Q: Two chains are in play. What are they, and where do they meet?
Target, endoribonuclease Nob1 from Archaea, possibly one domain of it: MKKSEKLILDSVAFISGFPIEGECFTINEVINELKNMYTRTRAEIALSQGKLRILEPSRKEIEKVKRIAAKTGDLLNLSKTDIKLIALAHELNGTLITDDYDIQNVATVMKIKYRGIYERGIKEVFEWKNICKGCGKIFPLNYKGKCDVCGSELKKIAKRSKK
Starting binder, a minibinder of 81 residues: QLPRIDNQDDLNEVLDNNDEITEDERGFLRFFLYLLQKNKTYKDKEAVVKVFTKQFKKNFKGKAGLDLLLEIGDQELAKVQ

Predicted starting complex, target first:
Amino acid sequence: MKKSEKLILDSVAFISGFPIEGECFTINEVINELKNMYTRTRAEIALSQGKLRILEPSRKEIEKVKRIAAKTGDLLNLSKTDIKLIALAHELNGTLITDDYDIQNVATVMKIKYRGIYERGIKEVFEWKNICKGCGKIFPLNYKGKCDVCGSELKKIAKRSKK
Amino acid sequence: QLPRIDNQDDLNEVLDNNDEITEDERGFLRFFLYLLQKNKTYKDKEAVVKVFTKQFKKNFKGKAGLDLLLEIGDQELAKVQ
């Protein structure tokens, strides 16, 4: 029985159409990075419905992440946004939703739970996905045409599990 | 006097008969219907209508598209009252 798991969402989770249900959290910088009208609209609906909340991690937690990332050698590869997301996840004892290897590496050291968007985690070989640019529905790679739900164009994406 | 819009095919027929609605507006309206129908309660549908209305006005100028958005909203909210 899994109670209310706190999910910390990076920009890719929103862009990929990750379901925003239950207790989801992010930071203002992630919301500001969402330039696509469809993606931003989904985030705003989730905020309006109380399914998504914007929080700020404490300075103490941010500094902790910076120290650990410096020790792991990941600091130069992490954005300010990434550092804040890791800090928030640590502060909330939540689960990071990210495919970013550098974030996952720091999370592992800090014993922060994380899941990839496909729930395959670190060391997965990249898979190509065929995703609706509008609603985020996932289609087979050989699917031709527009999204059968919203009519938007599809895009193919791939994520590396390692650099 | 808009026809009842229960699915994407109904919406596409209305869109095909309205040249004033741009392709970008059409994509947004299809997305609107999709999300609106996935939200089952009046309160959750109302949140979808409010956000989509705000975003439509922010990103588009077309009166026909906005009118259609509002009509779809009204029809869907009426289904759960």
């Amino acid at each position: 029985m899994k109670k209310s798991e706190k999910l910390i969402l990076d920009s890719v989770a929103f862009i990929s159409g990750f379901p925003i249900e239950g207790e989801c959290f992010t930071i203002n910088e992630v919301i500001n990075e969402l330039k696509n009208m469809y993606t931003r609209t989904r985030a705003e609906i989730a905020l309006s419905q109380g399914k998504l909340r914007i929080l700020e991690p404490s300075r103490k937690e941010i500094e902790k992440v910076k120290r650990i990332a410096a020790k792991t050698g990941d600091l130069l590869n992490l954005s300010k946004t990434d550092i804040k997301l890791i800090a928030l996840a640590h502060e909330l004892n939540g689960t990071l939703i990210t495919d970013d290897y550098d974030i996952q590496n720091v999370a592992t050291v800090m014993k922060i739970k994380y899941r990839g968007i496909y729930e395959r985690g670190i060391k997965e070989v990249f898979e190509w996905k065929n995703i609706c640019k509008g609603c985020g529905k996932i289609f087979p790679l050989n699917y031709k045409g527009k999204c059968d739900v919203c009519g938007s164009e599809l895009k193919k994406i791939a994520k590396r599990s390692k650099k | 006097q808009l026809p009842r819009i229960d699915n994407q095919d109904d919406l596409n027929e209305v869109l095909d008969n309205n040249d004033e609605i741009t392709e970008d507006e059409r994509g947004f309206l299809r997305f609107f219907l999709y999300l609106l129908q996935k939200n089952k309660t009046y309160k959750d549908k109302e949140a979808v209508v409010k956000v989509f209305t705000k975003q439509f006005k922010k990103n588009f100028k077309g009166k026909a598209g906005l009118d259609l958005l509002l009509e779809i909203g009204d029809q869907e909210l009426a289904k759960v009252q």

A: Nob1 is an enzyme that trims ribosomal RNA as the small ribosomal subunit matures. The site on the target is mostly helical, running from Met37 to Gln49, with loop residues Lys51, Cys135, Asp148, Val149 and Cys150 beside it. It mixes greasy surface (Met37, Tyr38, Ile45) with charge (Arg40, Arg42, Glu44). The starting binder meets it with helix 2, helix 3 and the loop between them. Both the interfaces and the rankings here come from computer models, not from measurements, so real binding remains unknown.

Q: Round one makes two mutations in the binder's helix 3: Val48 to Phe and Val51 to Tyr. Val48 rests on the target's Ile45, and Val51 on Glu44 and Ile45. What happens?

A: The pair is predicted to weaken binding greatly, so the starting design remains the running best. The model finds no placement it trusts, leaving no new contacts to read. One inference is crowding: both replacements are much larger than valine.

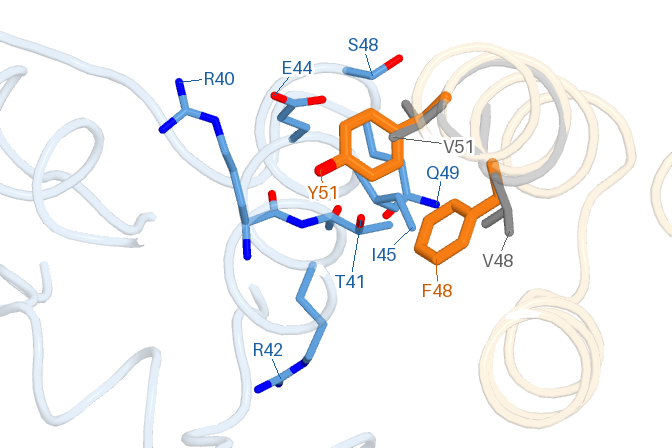
Val48 to Phe and Val51 to Tyr, laid onto the earlier design's pose: old side chains gray, new ones orange, and the target's Arg40, Thr41, Arg42, Glu44, Ile45, Ser48 and Gln49 blue. These views use one predicted model apiece and draw its polar contacts as dashes; the text follows the consensus of the predictions, so the two can differ.

Q: Round two combines Phe31 to Tyr in helix 2 with Val51 to Pro in helix 3. Phe31 lies against the target's Tyr38, Thr41, Arg42, Gly134 and Cys135; Val51 still covers Glu44 and Ile45. How does it rank?

A: Far lower, and the running best is unchanged. Again the modelled binder has no dependable position. Proline fits poorly inside a helix, which may be the trouble, but the round can't separate it from Tyr31.

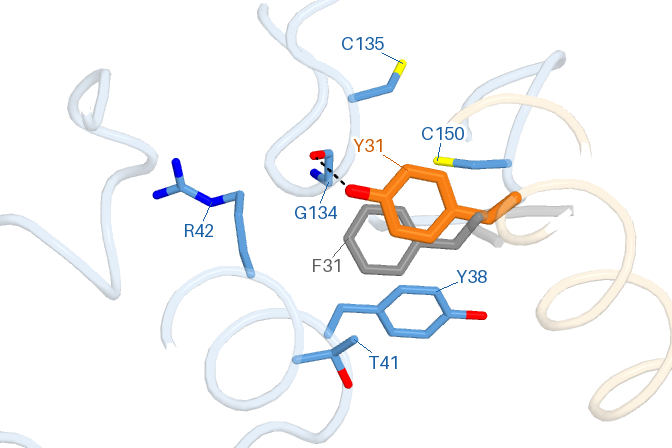
Phe31 to Tyr, with the target's Tyr38, Thr41, Arg42, Gly134, Cys135 and Cys150.

Q: Round three has three mutations: Gln8 to Arg in helix 1, Phe31 to His, and Phe52 to Tyr in helix 3. Gln8 only grazes the target's Val149 and Cys150, Phe31 has the contacts just described, and Phe52 sits on Thr41 and Ile45. Does this help?

A: No, it ranks lower, though the drop is less severe than in the first two rounds. The running best stands. Arg8 gains a hydrogen bond to the backbone of the target's Asp148, and Tyr52 keeps both of Phe52's contacts. His31 reaches Tyr38, Cys135 and Cys150 but leaves Thr41 and Arg42. Histidine is smaller and more polar than phenylalanine, which may explain part of the loss.

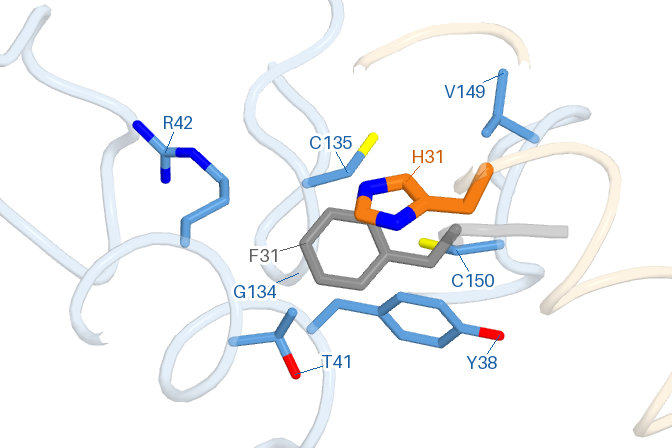
Phe31 to His, with the target's Tyr38, Thr41, Arg42, Gly134, Cys135, Val149 and Cys150.

Q: Round four changes Phe28 to Asn in helix 2 and Gln55 to Asp in helix 3. Phe28 covers the target's Met37 and Tyr38, with a backbone hydrogen bond to Tyr38; Gln55 hydrogen-bonds to Glu44. What is the result?

A: This pair is predicted to weaken binding by a wide margin, and the running best is kept. No reliable pose emerges. Asparagine is small and polar, so it probably can't replace the aromatic surface beside Met37 and Tyr38, though Asp55 may share the blame.

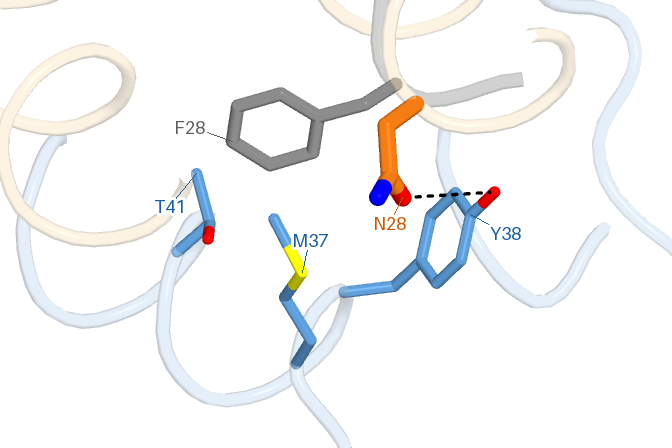
Phe28 to Asn, with the target's Met37, Tyr38 and Thr41.

Q: Round five pairs Arg30 to Asn in helix 2 with Asp44 to Thr in the loop. Arg30 merely brushes the target's Cys150, while Asp44 sits against Gln49 and makes a backbone hydrogen bond to it. And the outcome?

A: The variant ranks far lower, leaving the running best as it is. The model can't place this binder with confidence, and the earlier contacts don't explain so large a fall.

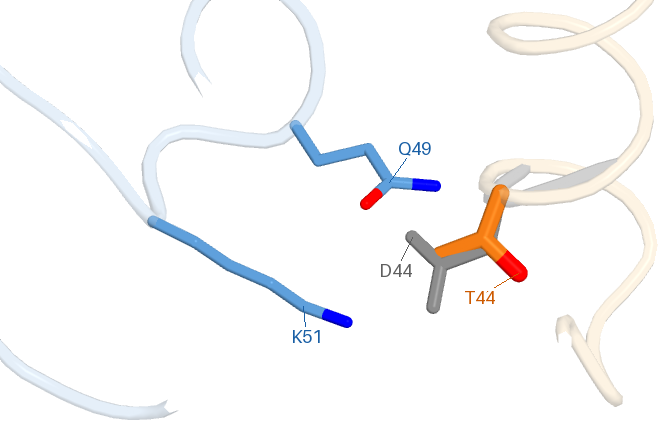
Asp44 to Thr, laid onto the earlier design's pose, with the target's Gln49 and Lys51.

Q: Round six makes three mutations: Phe28 to Leu, Ala47 to Asp and Phe52 to Gln. Phe28 and Phe52 have the contacts already given, and Ala47, in helix 3, touches the target's Ser48 and Gln49. Is this version any better?

A: It is predicted to weaken binding strongly, so nothing carries forward. Once more there is no trustworthy pose. Glutamine puts a polar group where Phe52 met Ile45, a plausible cost, but three mutations together hide which one matters.

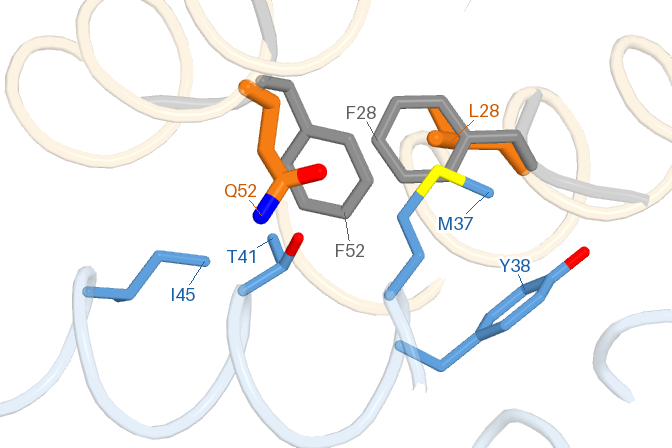
Phe28 to Leu and Phe52 to Gln, laid onto the earlier design's pose, with the target's Met37, Tyr38, Thr41 and Ile45.

Q: Round seven brings Asp9 to Glu in helix 1, Phe28 to Trp, and Leu35 to Glu in helix 2. Asp9 has no steady contact, Phe28 covers Met37 and Tyr38, and Leu35 just grazes the target's Arg42 and Ile45. Where does it rank?

A: It ranks higher and becomes the running best, now with Glu9, Trp28 and Glu35. Trp28 touches Met37, Tyr38 and also Thr41, though its backbone hydrogen bond is no longer seen. Glu35 lies against Arg42, and the binder's unchanged Lys54 gains a salt bridge with Glu44. Tryptophan's larger aromatic surface may contribute, but the three mutations can't be credited separately.

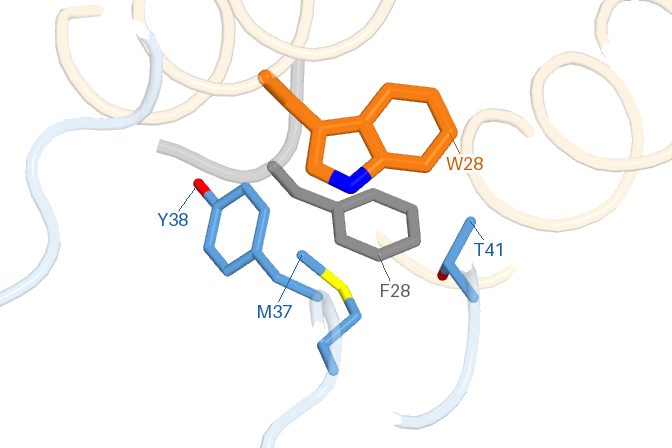
Phe28 to Trp, with the target's Met37, Tyr38 and Thr41.

Q: Round eight tries Arg30 to Tyr and Asp44 to Glu. In the running best, Arg30 rests on the target's Val149, while Asp44 contacts Gln49, including a backbone hydrogen bond, and forms a salt bridge with Lys51. What follows?

A: A large drop in rank; the running best holds. Glu44 keeps all of Asp44's contacts, but the whole pose shifts. Tyr30 now meets the target's Lys156 and Phe31 meets Phe126, while Phe31 loses Cys135, Tyr34 loses Val149 and Glu35 loses Arg42. Those losses may account for the fall, without showing which mutation causes the shift.

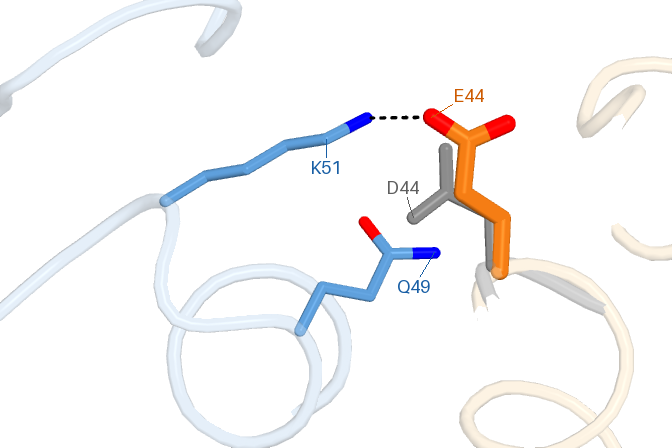
Asp44 to Glu, with the old binder laid onto the new pose and the target's Gln49 and Lys51.

Q: Round nine replaces two small residues: Gly27 to Val in helix 2 and Ala47 to Phe in helix 3. Gly27 skims the target's Tyr38, Val149 and Cys150, and Ala47 touches Ser48. Does the added bulk pay?

A: Not in the predictions: the pair ranks much lower and is dropped. Val27 does touch Tyr38, Gly134 and Cys150, and Phe47 touches Ser48 and Gln49, but Glu35 loses Arg42. The extra bulk may upset the fit, since new contacts alone don't bring a gain.

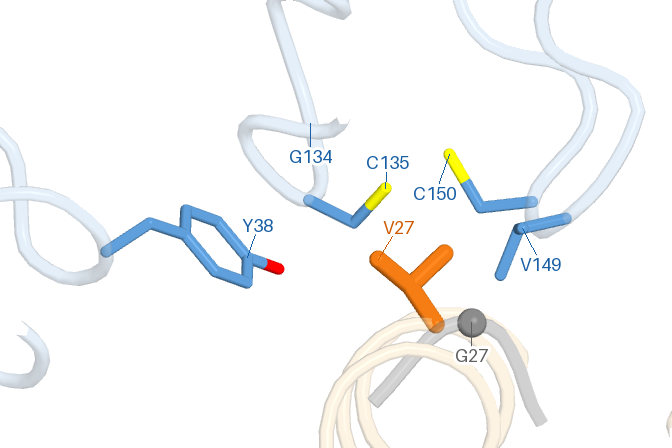
Gly27 to Val, with the target's Tyr38, Gly134, Cys135, Val149 and Cys150.

Q: Round ten makes Glu35 to Thr and Gln55 to Lys. Glu35 lies against the target's Arg42, and Gln55 hydrogen-bonds to Glu44. What do the predictions say?

A: Binding is predicted to weaken greatly, and the running best survives. Lys55 contacts Thr41 and forms a salt bridge with Glu44, but Lys54 loses its own. Thr35 scarcely reaches Ile45. Having no charge, threonine can't attract Arg42 as glutamate can, a possible reason for the loss.

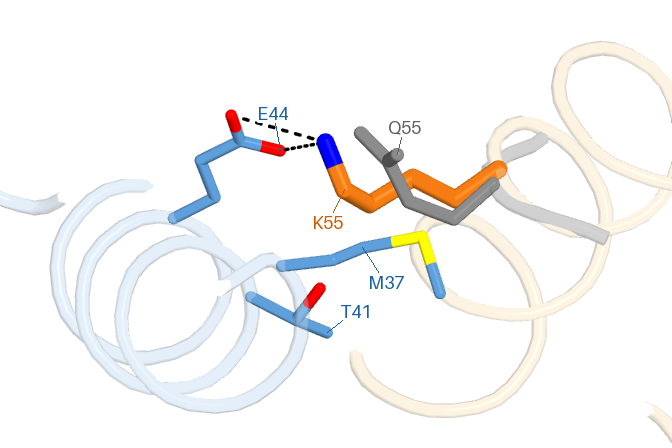
Gln55 to Lys, with the target's Met37, Thr41 and Glu44.

Q: Round eleven takes Glu35 to Arg and Asn39, in the loop, to Glu. Glu35 still meets Arg42, and Asn39 hydrogen-bonds to the target's Gln49. How does this fare?

A: It ranks far below the running best, which stays in place. The model offers no firm pose. Arg35 would bring positive charge toward the target's positive Arg42, so repulsion is a reasonable suspicion, with Glu39's part unresolved.

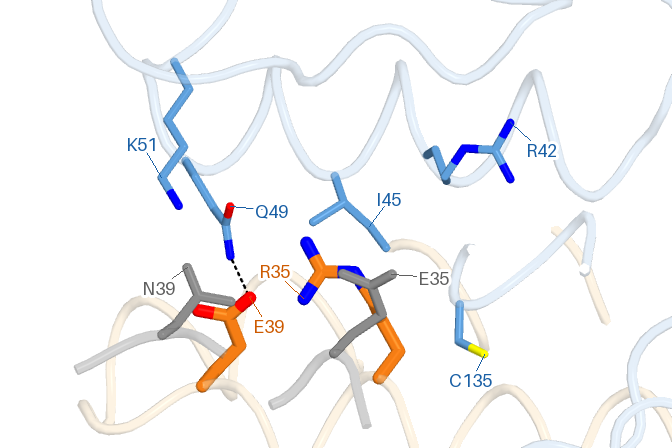
Asn39 to Glu and Glu35 to Arg, with the target's Arg42, Ile45, Gln49, Lys51 and Cys135.

Q: Round twelve has Glu9 to Ala, Glu35 to Gln and Gln55 to Leu. Glu9 has no steady contact; Glu35 touches Arg42 and Gln55 hydrogen-bonds to Glu44, as before. What changes?

A: The rank falls sharply, so all three are discarded. Ala9 still touches nothing steadily, Gln35 moves to Ile45, Leu55 covers Thr41 and Glu44, and Tyr34 gains Cys135. Glutamine lacks the negative charge that suits Arg42, which may matter here.

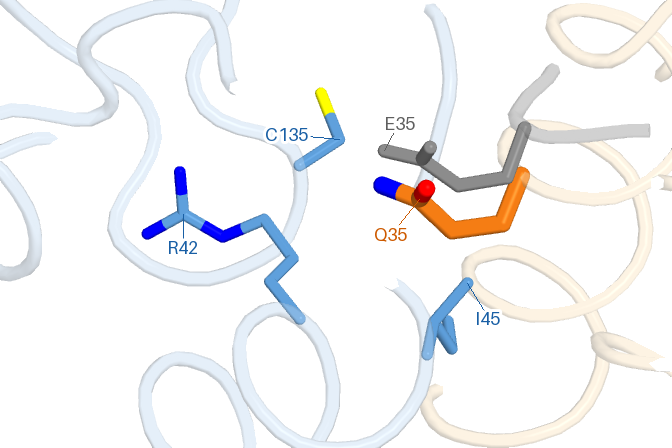
Glu35 to Gln, with the target's Arg42, Ile45 and Cys135.

Q: Round thirteen pairs Phe52 to Leu with Lys54 to Arg, both in helix 3. Phe52 sits on the target's Thr41 and Ile45, and Lys54 has a salt bridge with Glu44. Which way does it go?

A: Up: the pair is predicted to strengthen binding and joins the running best. Leu52 keeps both contacts, Arg54 keeps the salt bridge, and Glu35 now touches Ile45. Each mutation preserves its site's character, greasy or positive, which may be why both are tolerated; the contacts don't clearly explain the gain.

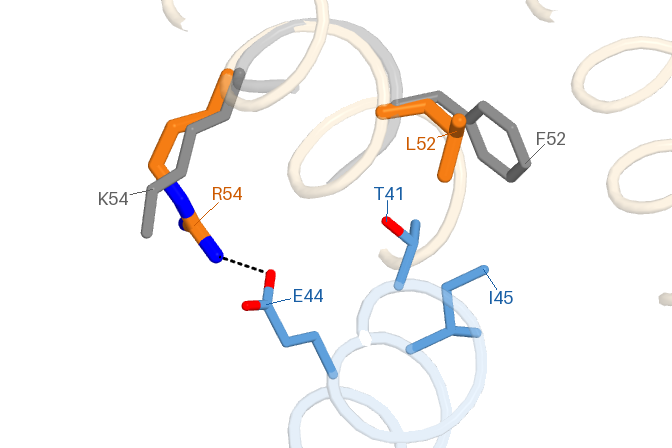
Phe52 to Leu and Lys54 to Arg, with the target's Thr41, Glu44 and Ile45.

Q: Round fourteen combines Phe31 to Tyr with Glu35 to Asp. Phe31 touches the target's Tyr38, Thr41, Arg42 and Cys135 and shares a backbone hydrogen bond with Val149; Glu35 rests on Ile45. What is the verdict?

A: The variant ranks higher and becomes the running best. Tyr31 contacts Tyr38, Arg42, Cys135, Val149 and Cys150, and hydrogen-bonds to Arg42. Gly27 and Trp28 gain backbone hydrogen bonds to Tyr38, and Phe32 also reaches Tyr38. In exchange, Tyr34 loses Val149, Asn39 loses its hydrogen bond to Gln49, Asp44 loses side contact with Gln49, and Asp35 barely grazes Ile45. Tyrosine stays aromatic while adding a polar group, a likely advantage beside Arg42, though Asp35's share is unknown.

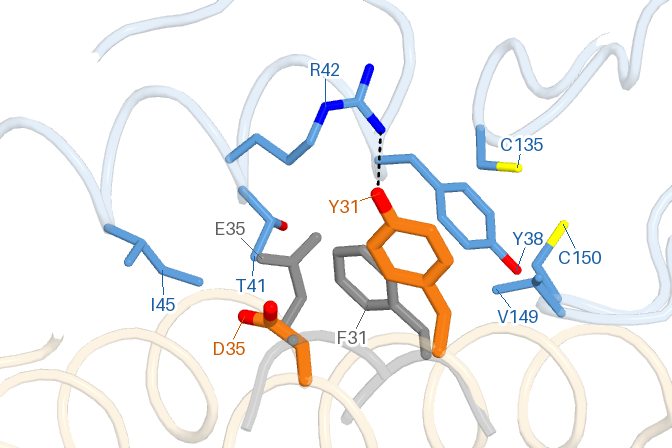
Phe31 to Tyr and Glu35 to Asp, with the target's Tyr38, Thr41, Arg42, Ile45, Cys135, Val149 and Cys150.

Q: Round fifteen changes Trp28 to Glu and Arg54 to Glu. Trp28 covers the target's Met37, Tyr38 and Thr41, with a backbone hydrogen bond to Tyr38; Arg54 has its salt bridge with Glu44. What now?

A: Predicted binding weakens dramatically, and the running best is untouched. No pose can be relied on. Glu54 would set negative charge against the target's negative Glu44, a probable penalty, but losing Trp28 may hurt as well.

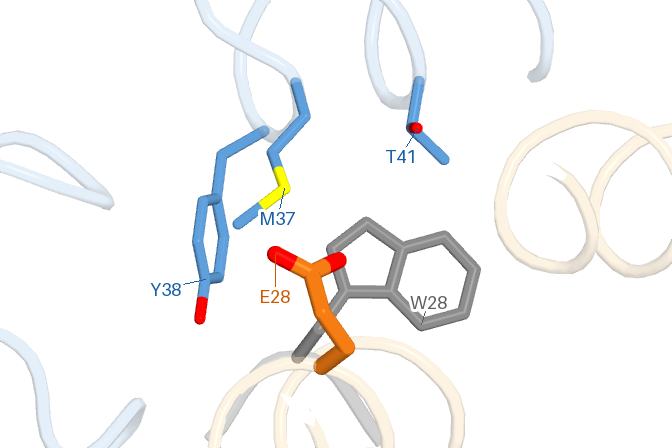
Trp28 to Glu, laid onto the earlier design's pose, with the target's Met37, Tyr38 and Thr41.

Q: Round sixteen makes Tyr31 to Asp and Leu52 to Ala. Tyr31 holds the five contacts and the hydrogen bond to Arg42 just described, while Leu52 lightly touches Thr41 and Ile45. Does the design survive that?

A: It ranks far lower, and the running best stays. Asp31 touches only Tyr38, and Ala52 only skims Thr41. Gly27 and Trp28 lose their backbone hydrogen bonds to Tyr38, and Phe32 loses Thr41. Aspartate is small and not aromatic, so it probably can't fill tyrosine's place.

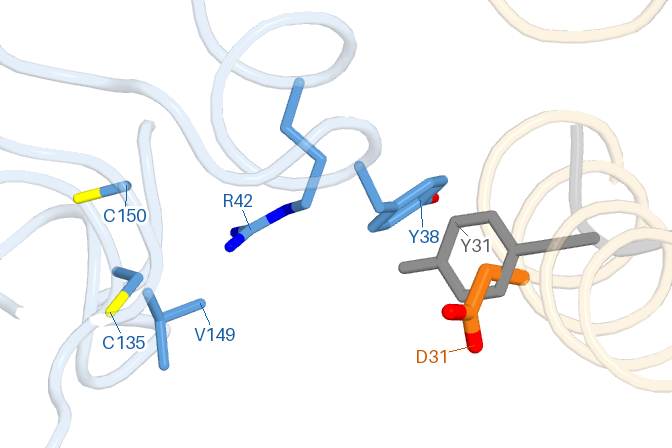
Tyr31 to Asp, with the target's Tyr38, Arg42, Cys135, Val149 and Cys150.

Q: Which design ends up on top, and how does it differ from the start?

A: The best is the one from round fourteen, with Glu9, Trp28, Tyr31, Asp35, Leu52 and Arg54. It ranks far higher than the starting design, and its modelled interface is confident.
Final binder: QLPRIDNQEDLNEVLDNNDEITEDERGWLRYFLYDLQKNKTYKDKEAVVKVLTRQFKKNFKGKAGLDLLLEIGDQELAKVQ

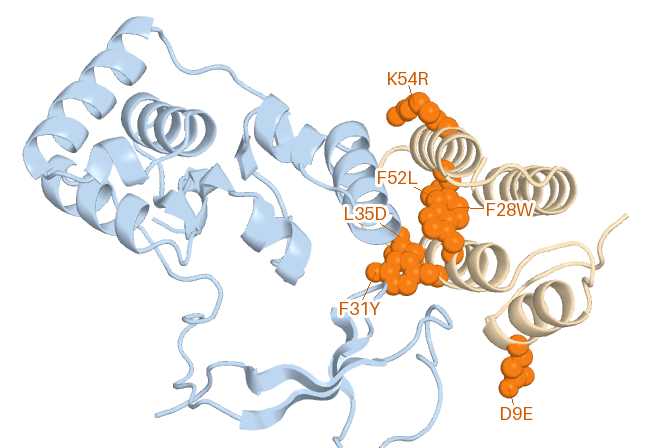
The whole final complex, target pale blue and binder pale orange, with the side chains that differ from the start as orange spheres.

Q: So what does this target want from a binder?

A: The predictions favor a broad aromatic at position 28, over the target's Met37, Tyr38 and Thr41. Trp28 is in the best design, while Asn, Leu and Glu all appear in rounds that fall. Position 31 favors tyrosine, which pairs aromatic surface with a hydrogen bond to Arg42; His and Asp do poorly, and Tyr31 itself fails alongside Pro51.

Position 54 favors positive charge facing Glu44. Position 35 seems to favor negative charge near Arg42, since Thr, Gln and Arg all sit in losing rounds, though Asp35 barely touches the target in the final model. Position 52 favors a greasy side chain of some size, with Leu kept and Gln and Ala in rounds that drop.

Some places look best left alone: Gly27, Ala47, Val48 and Val51, where every larger replacement ranks lower, and Asp44 and Gln55, where no replacement tried succeeds. Avoid matching charges against Arg42 or Glu44, and proline within helix 3. Because every round combines mutations, each lesson is a lean, not a proof, and an extra contact doesn't guarantee a better predicted binder.